The target is methylmalonyl-CoA epimerase from Candidatus Calescamantes bacterium.

Target sequence: MTAGFLPFSEHIGVAVNNLEEAEKKFEEVLGVKPSGRHRVETEGLTASFIWIGSTRIELLEPFSNDSAVKSFLEKRGEGIHHIAVQVDDFDRKLEELKNKGYRIIGPRIGATGKRVFFIHPKDFLGILLEIVEKGYREKTFEE

Starting binder sequence: MSDDDDDDEDRWLFQSILLPLMVDFYYAFRRRGGGGEEERRIRREYREARREVREWIRELRRER

Structure prediction before any mutation:
Amino acid sequence: MTAGFLPFSEHIGVAVNNLEEAEKKFEEVLGVKPSGRHRVETEGLTASFIWIGSTRIELLEPFSNDSAVKSFLEKRGEGIHHIAVQVDDFDRKLEELKNKGYRIIGPRIGATGKRVFFIHPKDFLGILLEIVEKGYREKTFEE
Amino acid sequence: MSDDDDDDEDRWLFQSILLPLMVDFYYAFRRRGGGGEEERRIRREYREARREVREWIRELRRER
Repeated sequence: MTAGFLPFSEHIGVAVNNLEEAEKKFEEVLGVKPSGRHRVETEGLTASFIWIGSTRIELLEPFSNDSAVKSFLEKRGEGIHHIAVQVDDFDRKLEELKNKGYRIIGPRIGATGKRVFFIHPKDFLGILLEIVEKGYREKTFEE
Repeated sequence: MSDDDDDDEDRWLFQSILLPLMVDFYYAFRRRGGGGEEERRIRREYREARREVREWIRELRRER
């Protein structure tokens, strides 16, 4: 099948008050277990990763009062912080959205060498949407 | 009047965008295993990301 023909969810970031409690909810409701945790010092948070099919859920718990996640939790409570979607034809999508008047932030080269841009939340239902360029292959399992 | 509100929105947007950029960076390096210069690369990436996001937000204000 032609992989990457359609946009697909890459990951969803979810702000949570307590990682252990959130991980238990995912296990109880969906039968999925976390695959690992990362301490993200620059953002003052610990991230826990849970896979639902090909979508990575990133549970984000702050450990610093300076964390953006801490601010998010104080203003909005637990919930989706951002959604990242991989698309075909990155350059065409970028220009198309600019021409339609969407406020675009980026593009920049992201951590995996793929380009990304964001749509301003006020232009996308109050949601921070991240658009990710497809790589040479859609999957990089093991190299 | 509401200049302070605009600055608060810009700060919130800045922090909101920086977060996924850095989480994705940490994820990418953990998945590949650590490197000897990992801390220096994280600091450089952090500085570059902060500079770029701040400029992008400034550009959005100019185009209102």

Every structure and binding effect described here is predicted by computation, not measured.

Round 1 edits the binder's first helix with E9->W, M22->Q and R30->L, and predicted affinity falls sharply. In the baseline, the starting design, E9 forms a salt bridge with target K122, M22 rests against target T42 and E43, and R30 hydrogen-bonds to target H38. Tryptophan cannot keep the salt bridge, nor leucine the side-chain hydrogen bond. The variant has no reliable placement, so we cannot see which loss matters.

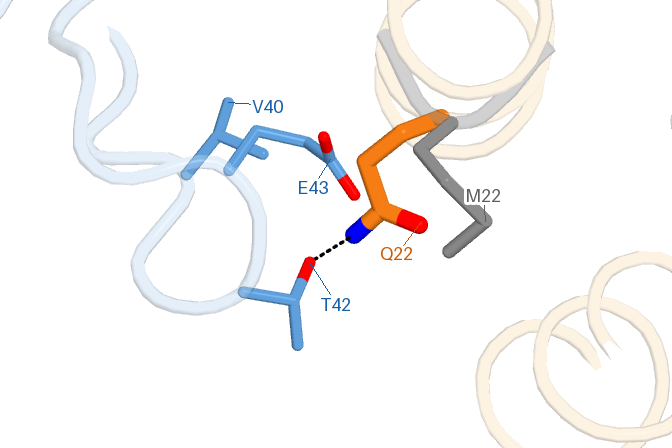
M22->Q near target V40, T42 and E43, with the old side chain gray, the new one orange and target residues blue. Throughout, dashed lines are the polar contacts of just the one model drawn; the text counts only contacts that most of the models share.

In round 2, D24->H, Y26->I and L60->K give a much poorer predicted binder, with no dependable pose. Binder D24 had paired with target R56, Y26 had touched target V40 and hydrogen-bonded to the backbone of E41, and L60 had met target R103 and I105. Losing an acid and an aromatic ring while placing lysine near an arginine could all contribute.

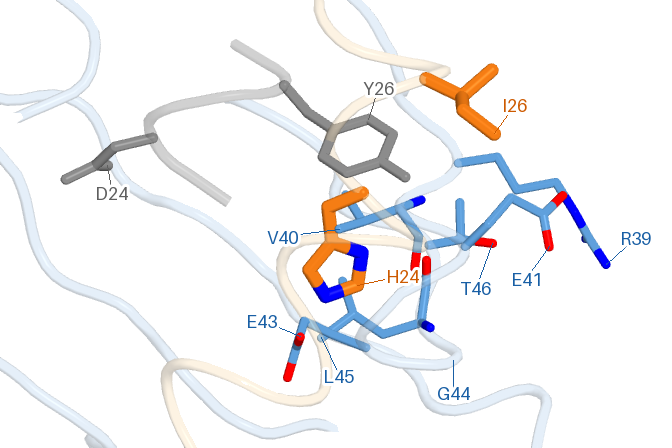
D24->H and Y26->I, laid onto the baseline pose, with target V40, E41, E43 and L45.

Round 3 tries F25->V, R30->M and A49->Q, and predicted affinity is about unchanged. Valine keeps binder position 25 against target A111, while methionine gives up the hydrogen bond to target H38. Binder Q49 has no lasting contact, and L21 and E45 lose theirs with target R108. These interactions appear dispensable, although the baseline stays as it is.

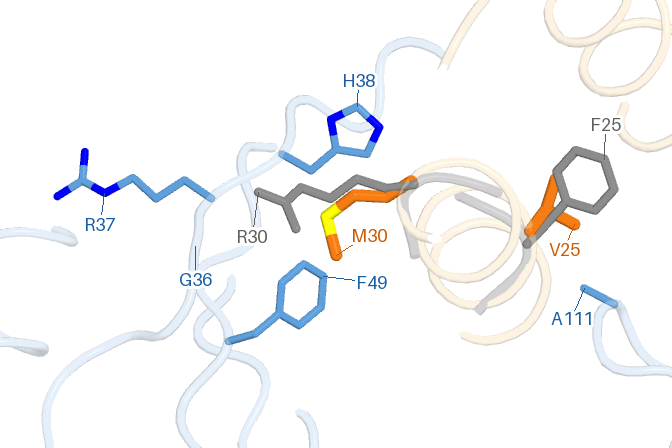
R30->M and F25->V with target H38, F49 and A111.

Round 4 combines L18->T, M22->R, E52->A and W56->Y, which comes out far behind in the prediction. Binder L18 and M22 had lain against target E43, while E52 and W56, on the second helix, had engaged target R108. Alanine removes a salt bridge and the first-helix edits replace nonpolar surface with polar groups, but without a trustworthy pose the cause stays open.

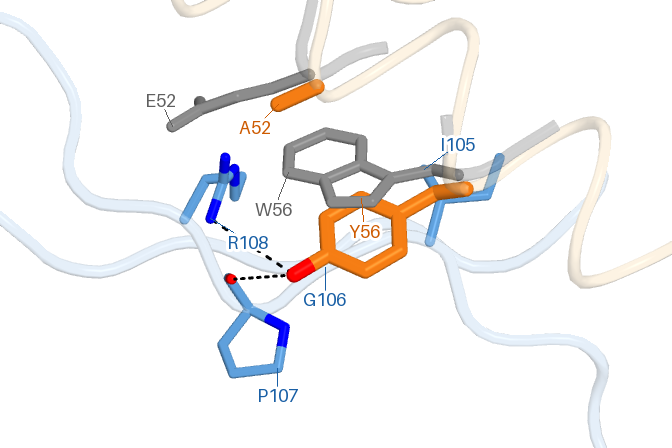
W56->Y and E52->A with target I105, G106 and R108.

The edits of round 5, L19->M, Y27->N and R30->F, are computed to be strongly unfavorable, leaving the binder's position uncertain. Binder L19 had sat among target L45, V69 and H81, and Y27 against target F49 and R56. Methionine preserves nonpolar character, whereas asparagine removes a broad aromatic face, perhaps the larger cost. Phenylalanine also cannot keep the side-chain hydrogen bond to target H38.

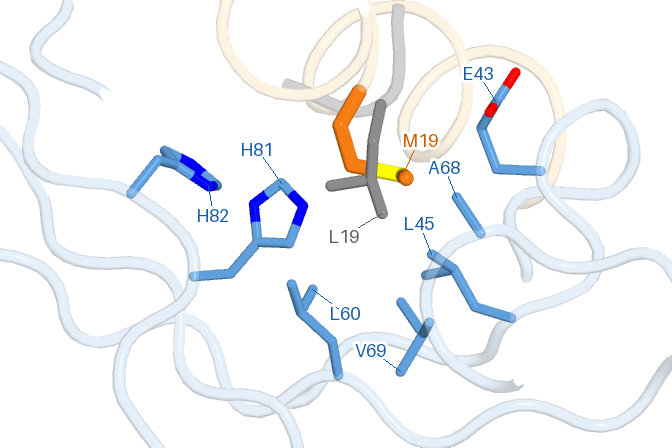
L19->M, laid onto the baseline pose, among target L45, V69 and H81.

With E9->K, L19->E and Y26->F in round 6, predicted affinity drops steeply. No convincing complex emerges, but the old contacts suggest reasons. Binder K9 would face a like charge in target K122, and E19 would carry a carboxylate toward target L45 and V69, which offer nothing to replace the water it must shed. F26 keeps the ring but lacks the hydroxyl.

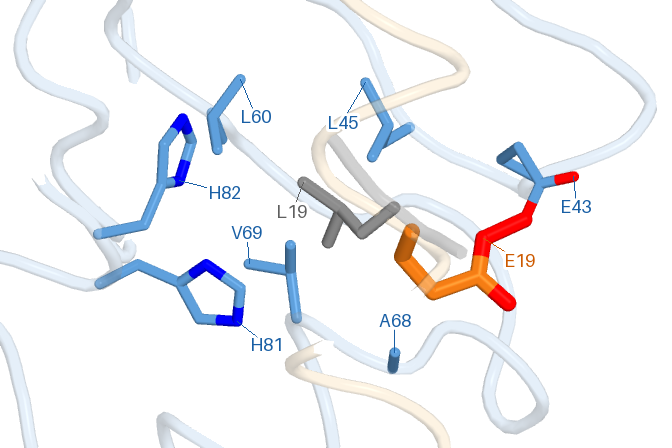
L19->E with target E43, L45, V69 and H81.

Round 7 brings I17->K, Y26->M and W56->F, and the result is a far poorer predicted binder with no settled pose. Binder I17 had nestled against target I105 and F118, a hydrophobic surface that probably suits lysine badly. The other edits alter the side chains beside target V40 and R108, so the effect cannot be pinned on lysine alone.

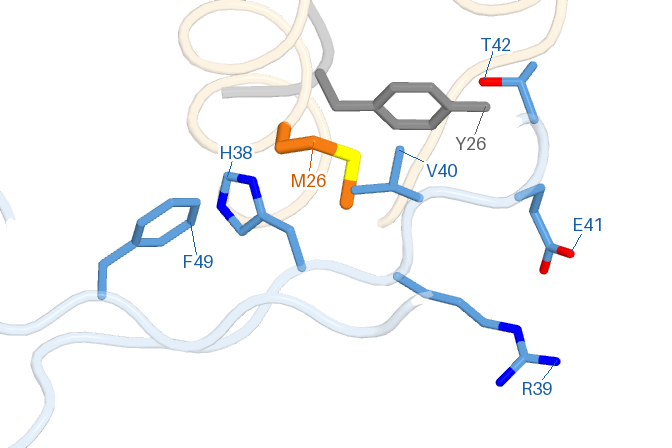
Y26->M, laid onto the baseline pose, near target V40, E41 and T42.

Round 8, with V23->E, Y27->W and E45->S, lands far behind the baseline in the prediction and yields no reliable complex. Binder V23 had contacted target V40 and L45, so glutamate again introduces charge at a nonpolar site. Tryptophan needs more room beside target F49, and serine gives up a salt bridge to target R108, though round 3 tolerated losing that bridge.

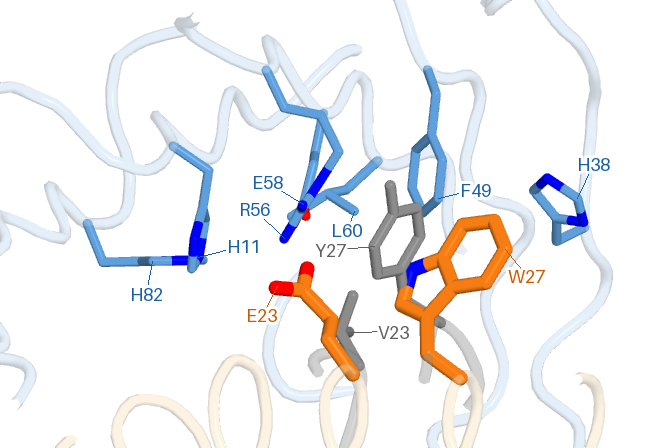
V23->E and Y27->W with target F49, R56, E58 and L60.

In round 9, L21->F, V23->A, D24->Y and R31->M are computed to be highly unfavorable. The pose is unresolved. Phenylalanine may crowd target R108 and F118, alanine offers less surface to target V40 and L45, and tyrosine removes the charge paired with target R56. Binder R31 had no persistent contact to lose.

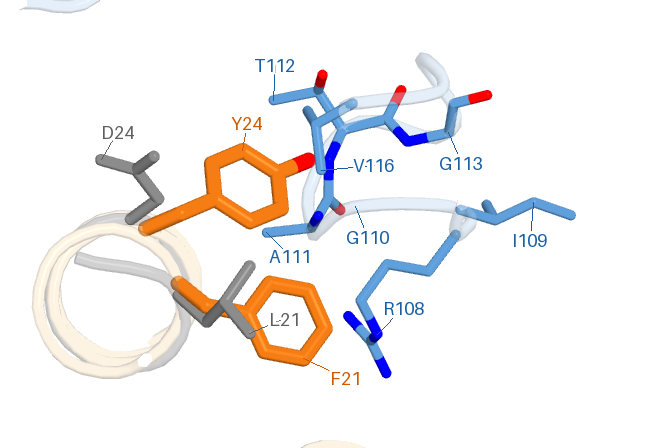
D24->Y and L21->F, laid onto the baseline pose, near target R108, A111 and V116.

Predicted affinity falls a long way in round 10, which makes L19->H, L21->Q and Y27->D. These binder positions had met target L45 and V69, F118, and F49, respectively. Each edit puts a more polar side chain against hydrophobic partners, which plausibly explains why no firm placement is found.

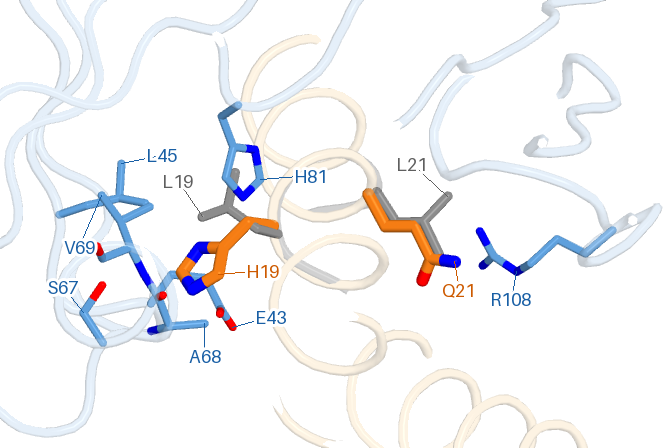
L19->H and L21->Q with target L45, V69, H81 and R108.

Round 11 introduces L13->Y, S16->F and E45->P, giving a much poorer predicted binder whose position is unclear. Binder L13 had fitted against target I105 and P121, while S16 only grazed target H81 and L128. Rigid rings may not fit these spaces. Proline, which lacks a backbone amide hydrogen, could also disturb the second helix.

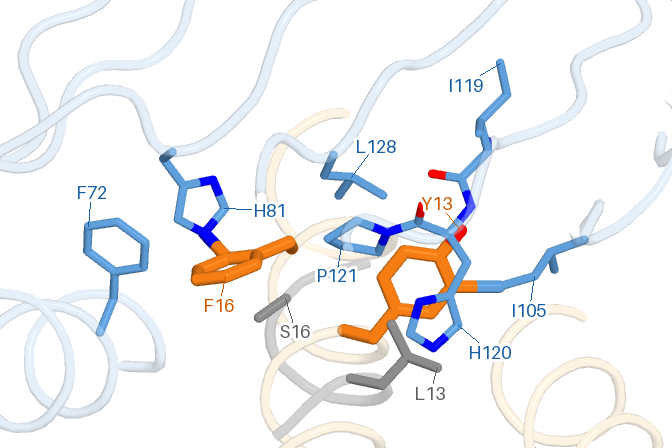
L13->Y and S16->F with target F72, H81, I105, P121 and L128.

Round 12 makes S16->M, P20->V and W56->S, and predicted affinity rises. Binder M16 now makes substantial contact with target F72, H81 and L128, suggesting that a flexible nonpolar chain fills space serine left empty. V20 keeps proline's partners, target H82 and F118, and may allow a more regular helix. S56 loses the contact with target R108 but keeps I105 and hydrogen-bonds to the backbone of G106. Binder W12 also shifts from target P121 to S71, F72 and K75. The edits share the credit and all enter the baseline.

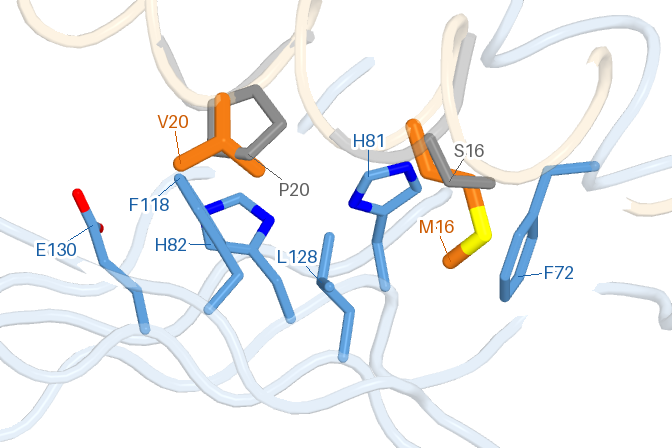
P20->V and S16->M with target F72, H81, H82, F118 and L128.

For round 13, L13->K, Q15->W and Y46->Q come out far behind in the prediction, without a credible pose. Binder L13 had been set against target I105, H120 and P121, where a charge is probably unwelcome. Tryptophan adds bulk at a position that only brushed target A68, and glutamine removes the ring beside target T42.

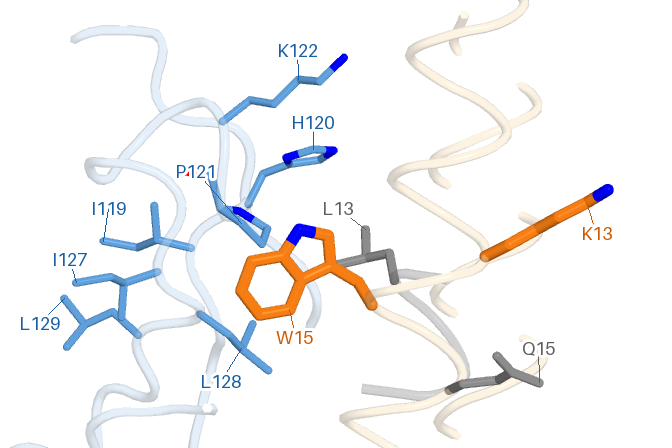
L13->K and Q15->W, laid onto the baseline pose, near target H120, P121 and L128.

Round 14 tests Q15->E, L19->M and F25->Y, with essentially no change in predicted affinity. Binder E15 remains marginal to target A68. M19 keeps target L45, V69 and H81, trading A68 for E43 and L60, and Y25 adds a hydrogen bond to target R108. Binder M22 and A28 lose contact with target T42 and A111, respectively, perhaps offsetting the gains. Methionine is thus tolerable at 19 here, but these edits are not kept.

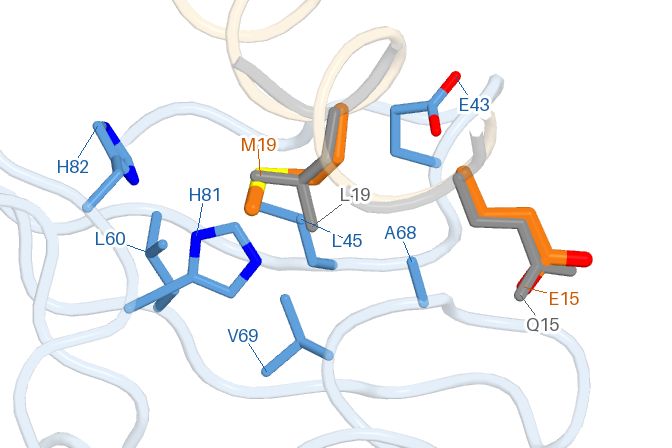
L19->M and Q15->E with target L45, L60, A68, V69 and H81.

Round 15 applies W12->E, E45->F and Y46->R, producing a better predicted binder. Binder E12 exchanges tryptophan's contacts for a salt bridge with target R76. F45 gives up its bridge to target R108 and lies over G110 and A111, whose small size leaves room for a ring. R46 retains target T42 and adds a salt bridge to E43. Matching local charges may outweigh the contacts that binder M22 and V23 lose with target T42 and V40. The whole set is carried forward.

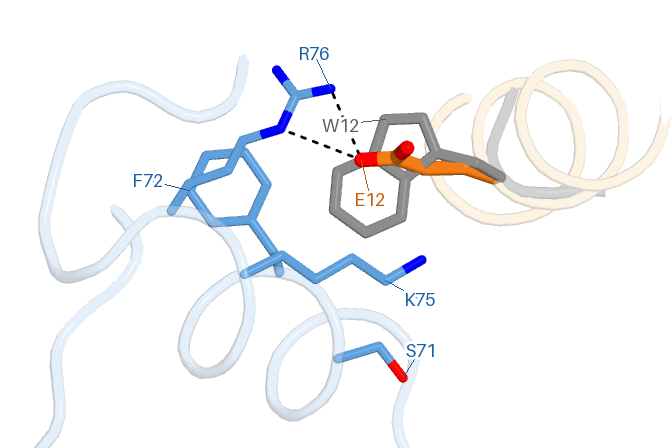
W12->E with target S71, F72, K75 and R76.

In round 16, Q15->N, F25->A, A28->E and R64->Q come out ahead in the prediction. Binder A25 largely withdraws from target A111, while E28 reaches both A111 and T112. N15 and Q64 only skim target A68 and R103. Elsewhere, binder L18, V23 and D24 pick up target E43, F49 and R56, while L21 and V23 release target R108 and L60. The helix may be seated better, though the contacts single out no cause. This becomes the baseline.

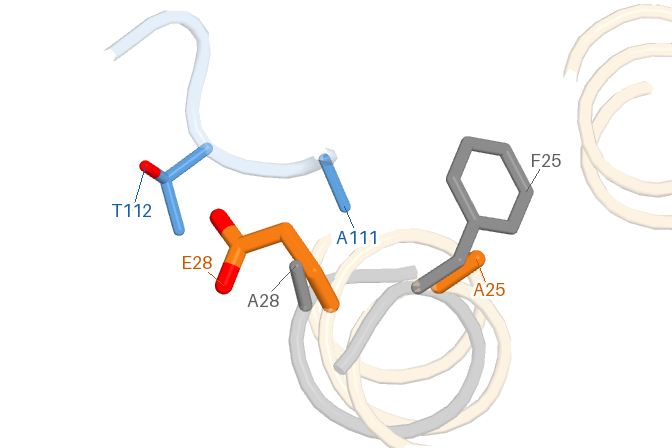
A28->E and F25->A with target A111 and T112.

Round 17 makes E12->K, I17->F, L21->V and R46->M, and predicted affinity plunges, with no well-defined pose. Binder E12 had paired with target K75 and R76, so lysine would turn attraction into repulsion. Methionine forfeits the salt bridge to target E43, and the edits at 17 and 21 reshape the fit around target F118.

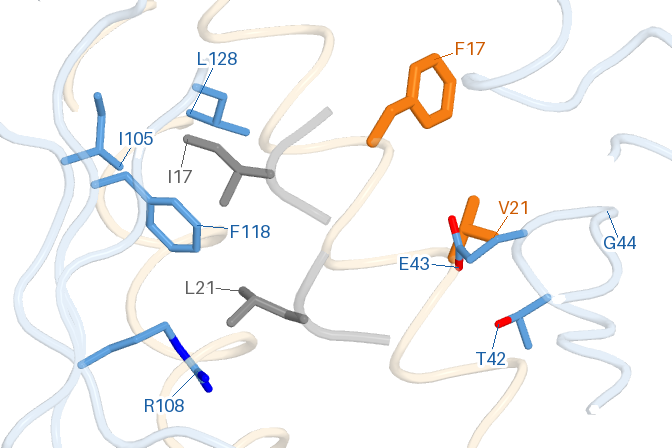
I17->F and L21->V, laid onto the baseline pose, with target I105, R108, F118 and L128.

With R44->K, E52->D and Q64->E, round 18 comes out level in the prediction. The shorter binder D52 still pairs with target R108, E64 gains a salt bridge to target R103, and K44 touches target F141, while binder E9 loses some contact with target K122. The additions bring no clear net benefit, perhaps because exposed contacts compete with water. The baseline is retained.

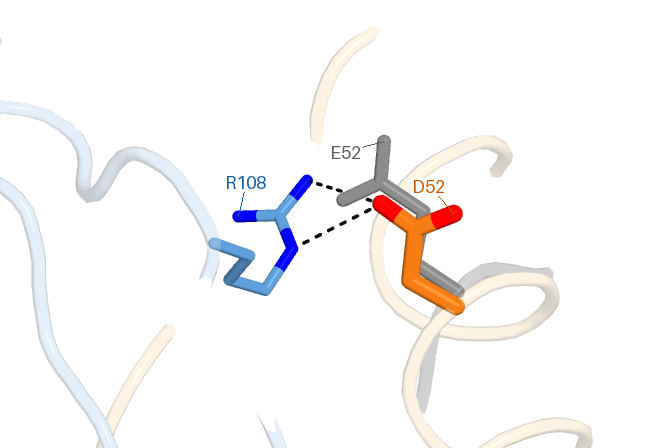
E52->D beside target R108.

Round 19 combines E12->K, Y26->W and Q64->S, and is computed to be strongly unfavorable. The binder cannot be placed with confidence. Its position 12 again presents a positive charge to target K75 and R76, and tryptophan may disrupt the fit of Y26, which touched target V40 and hydrogen-bonded to both the side chain and backbone of T42. Binder Q64 had little contact to lose.

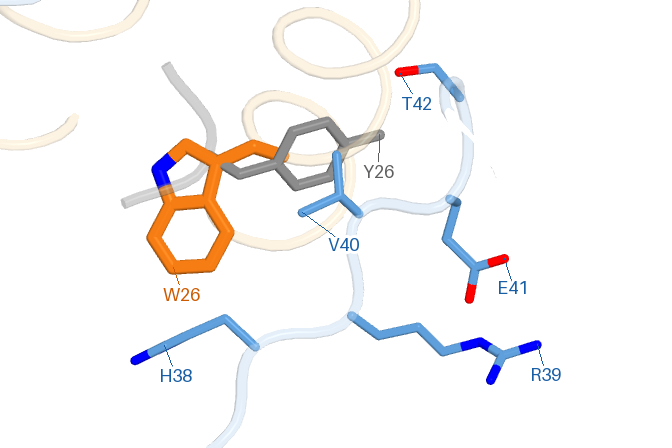
Y26->W, laid onto the baseline pose, near target V40, E41 and T42.

The best design is the round 16 baseline, which accumulates the edits of rounds 12, 15 and 16. It is a far better predicted binder than the start, and its interface is modelled with confidence.

Final binder sequence: MSDDDDDDEDRELFNMILLVLMVDAYYEFRRRGGGGEEERRIRRFRREARREVRESIRELRREQ

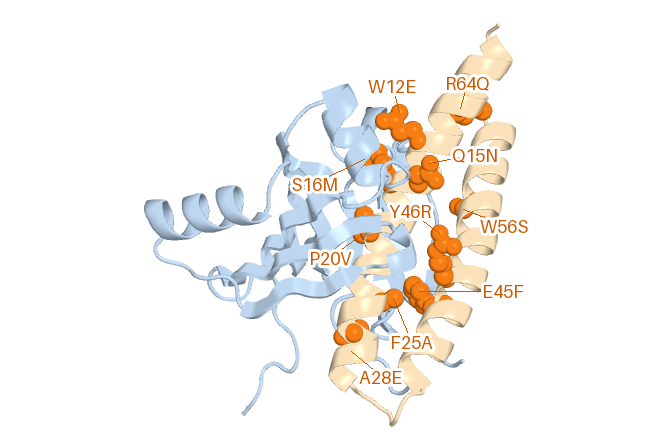
The final complex, with the target pale blue, the binder pale orange and side chains that differ from the start as orange spheres.

For this target, the predictions favor a nonpolar face along the binder's first helix. Binder L13, I17, V20 and L21 cover the region around target I105 and F118, M16 reaches target F72, H81 and L128, and L19 and V23 flank target L45. Tyrosine is favored at binder 26, beside target V40 and T42, and at 27, beside target F49, since every variant replacing either is a much poorer predicted binder. On the second helix, the favored design puts a ring at 45 over target G110 and A111, a small hydrogen-bonding residue at 56 by target G106, and nonpolar I57 and L60 against target I105.

Around this core, the predictions favor complementary charges: acids at binder 12 for target K75 and R76, at 24 for target R56 and at 52 for target R108, and arginine at 46 for target E43. Binder positions 15, 25 and 64 are more forgiving. The predictions disfavor lysine at 12, charged or polar residues at 13, 17, 19, 21 and 23, and larger rings in that nonpolar face. Because edits always came in groups, these preferences are inferred from patterns, and none is established for a single residue alone.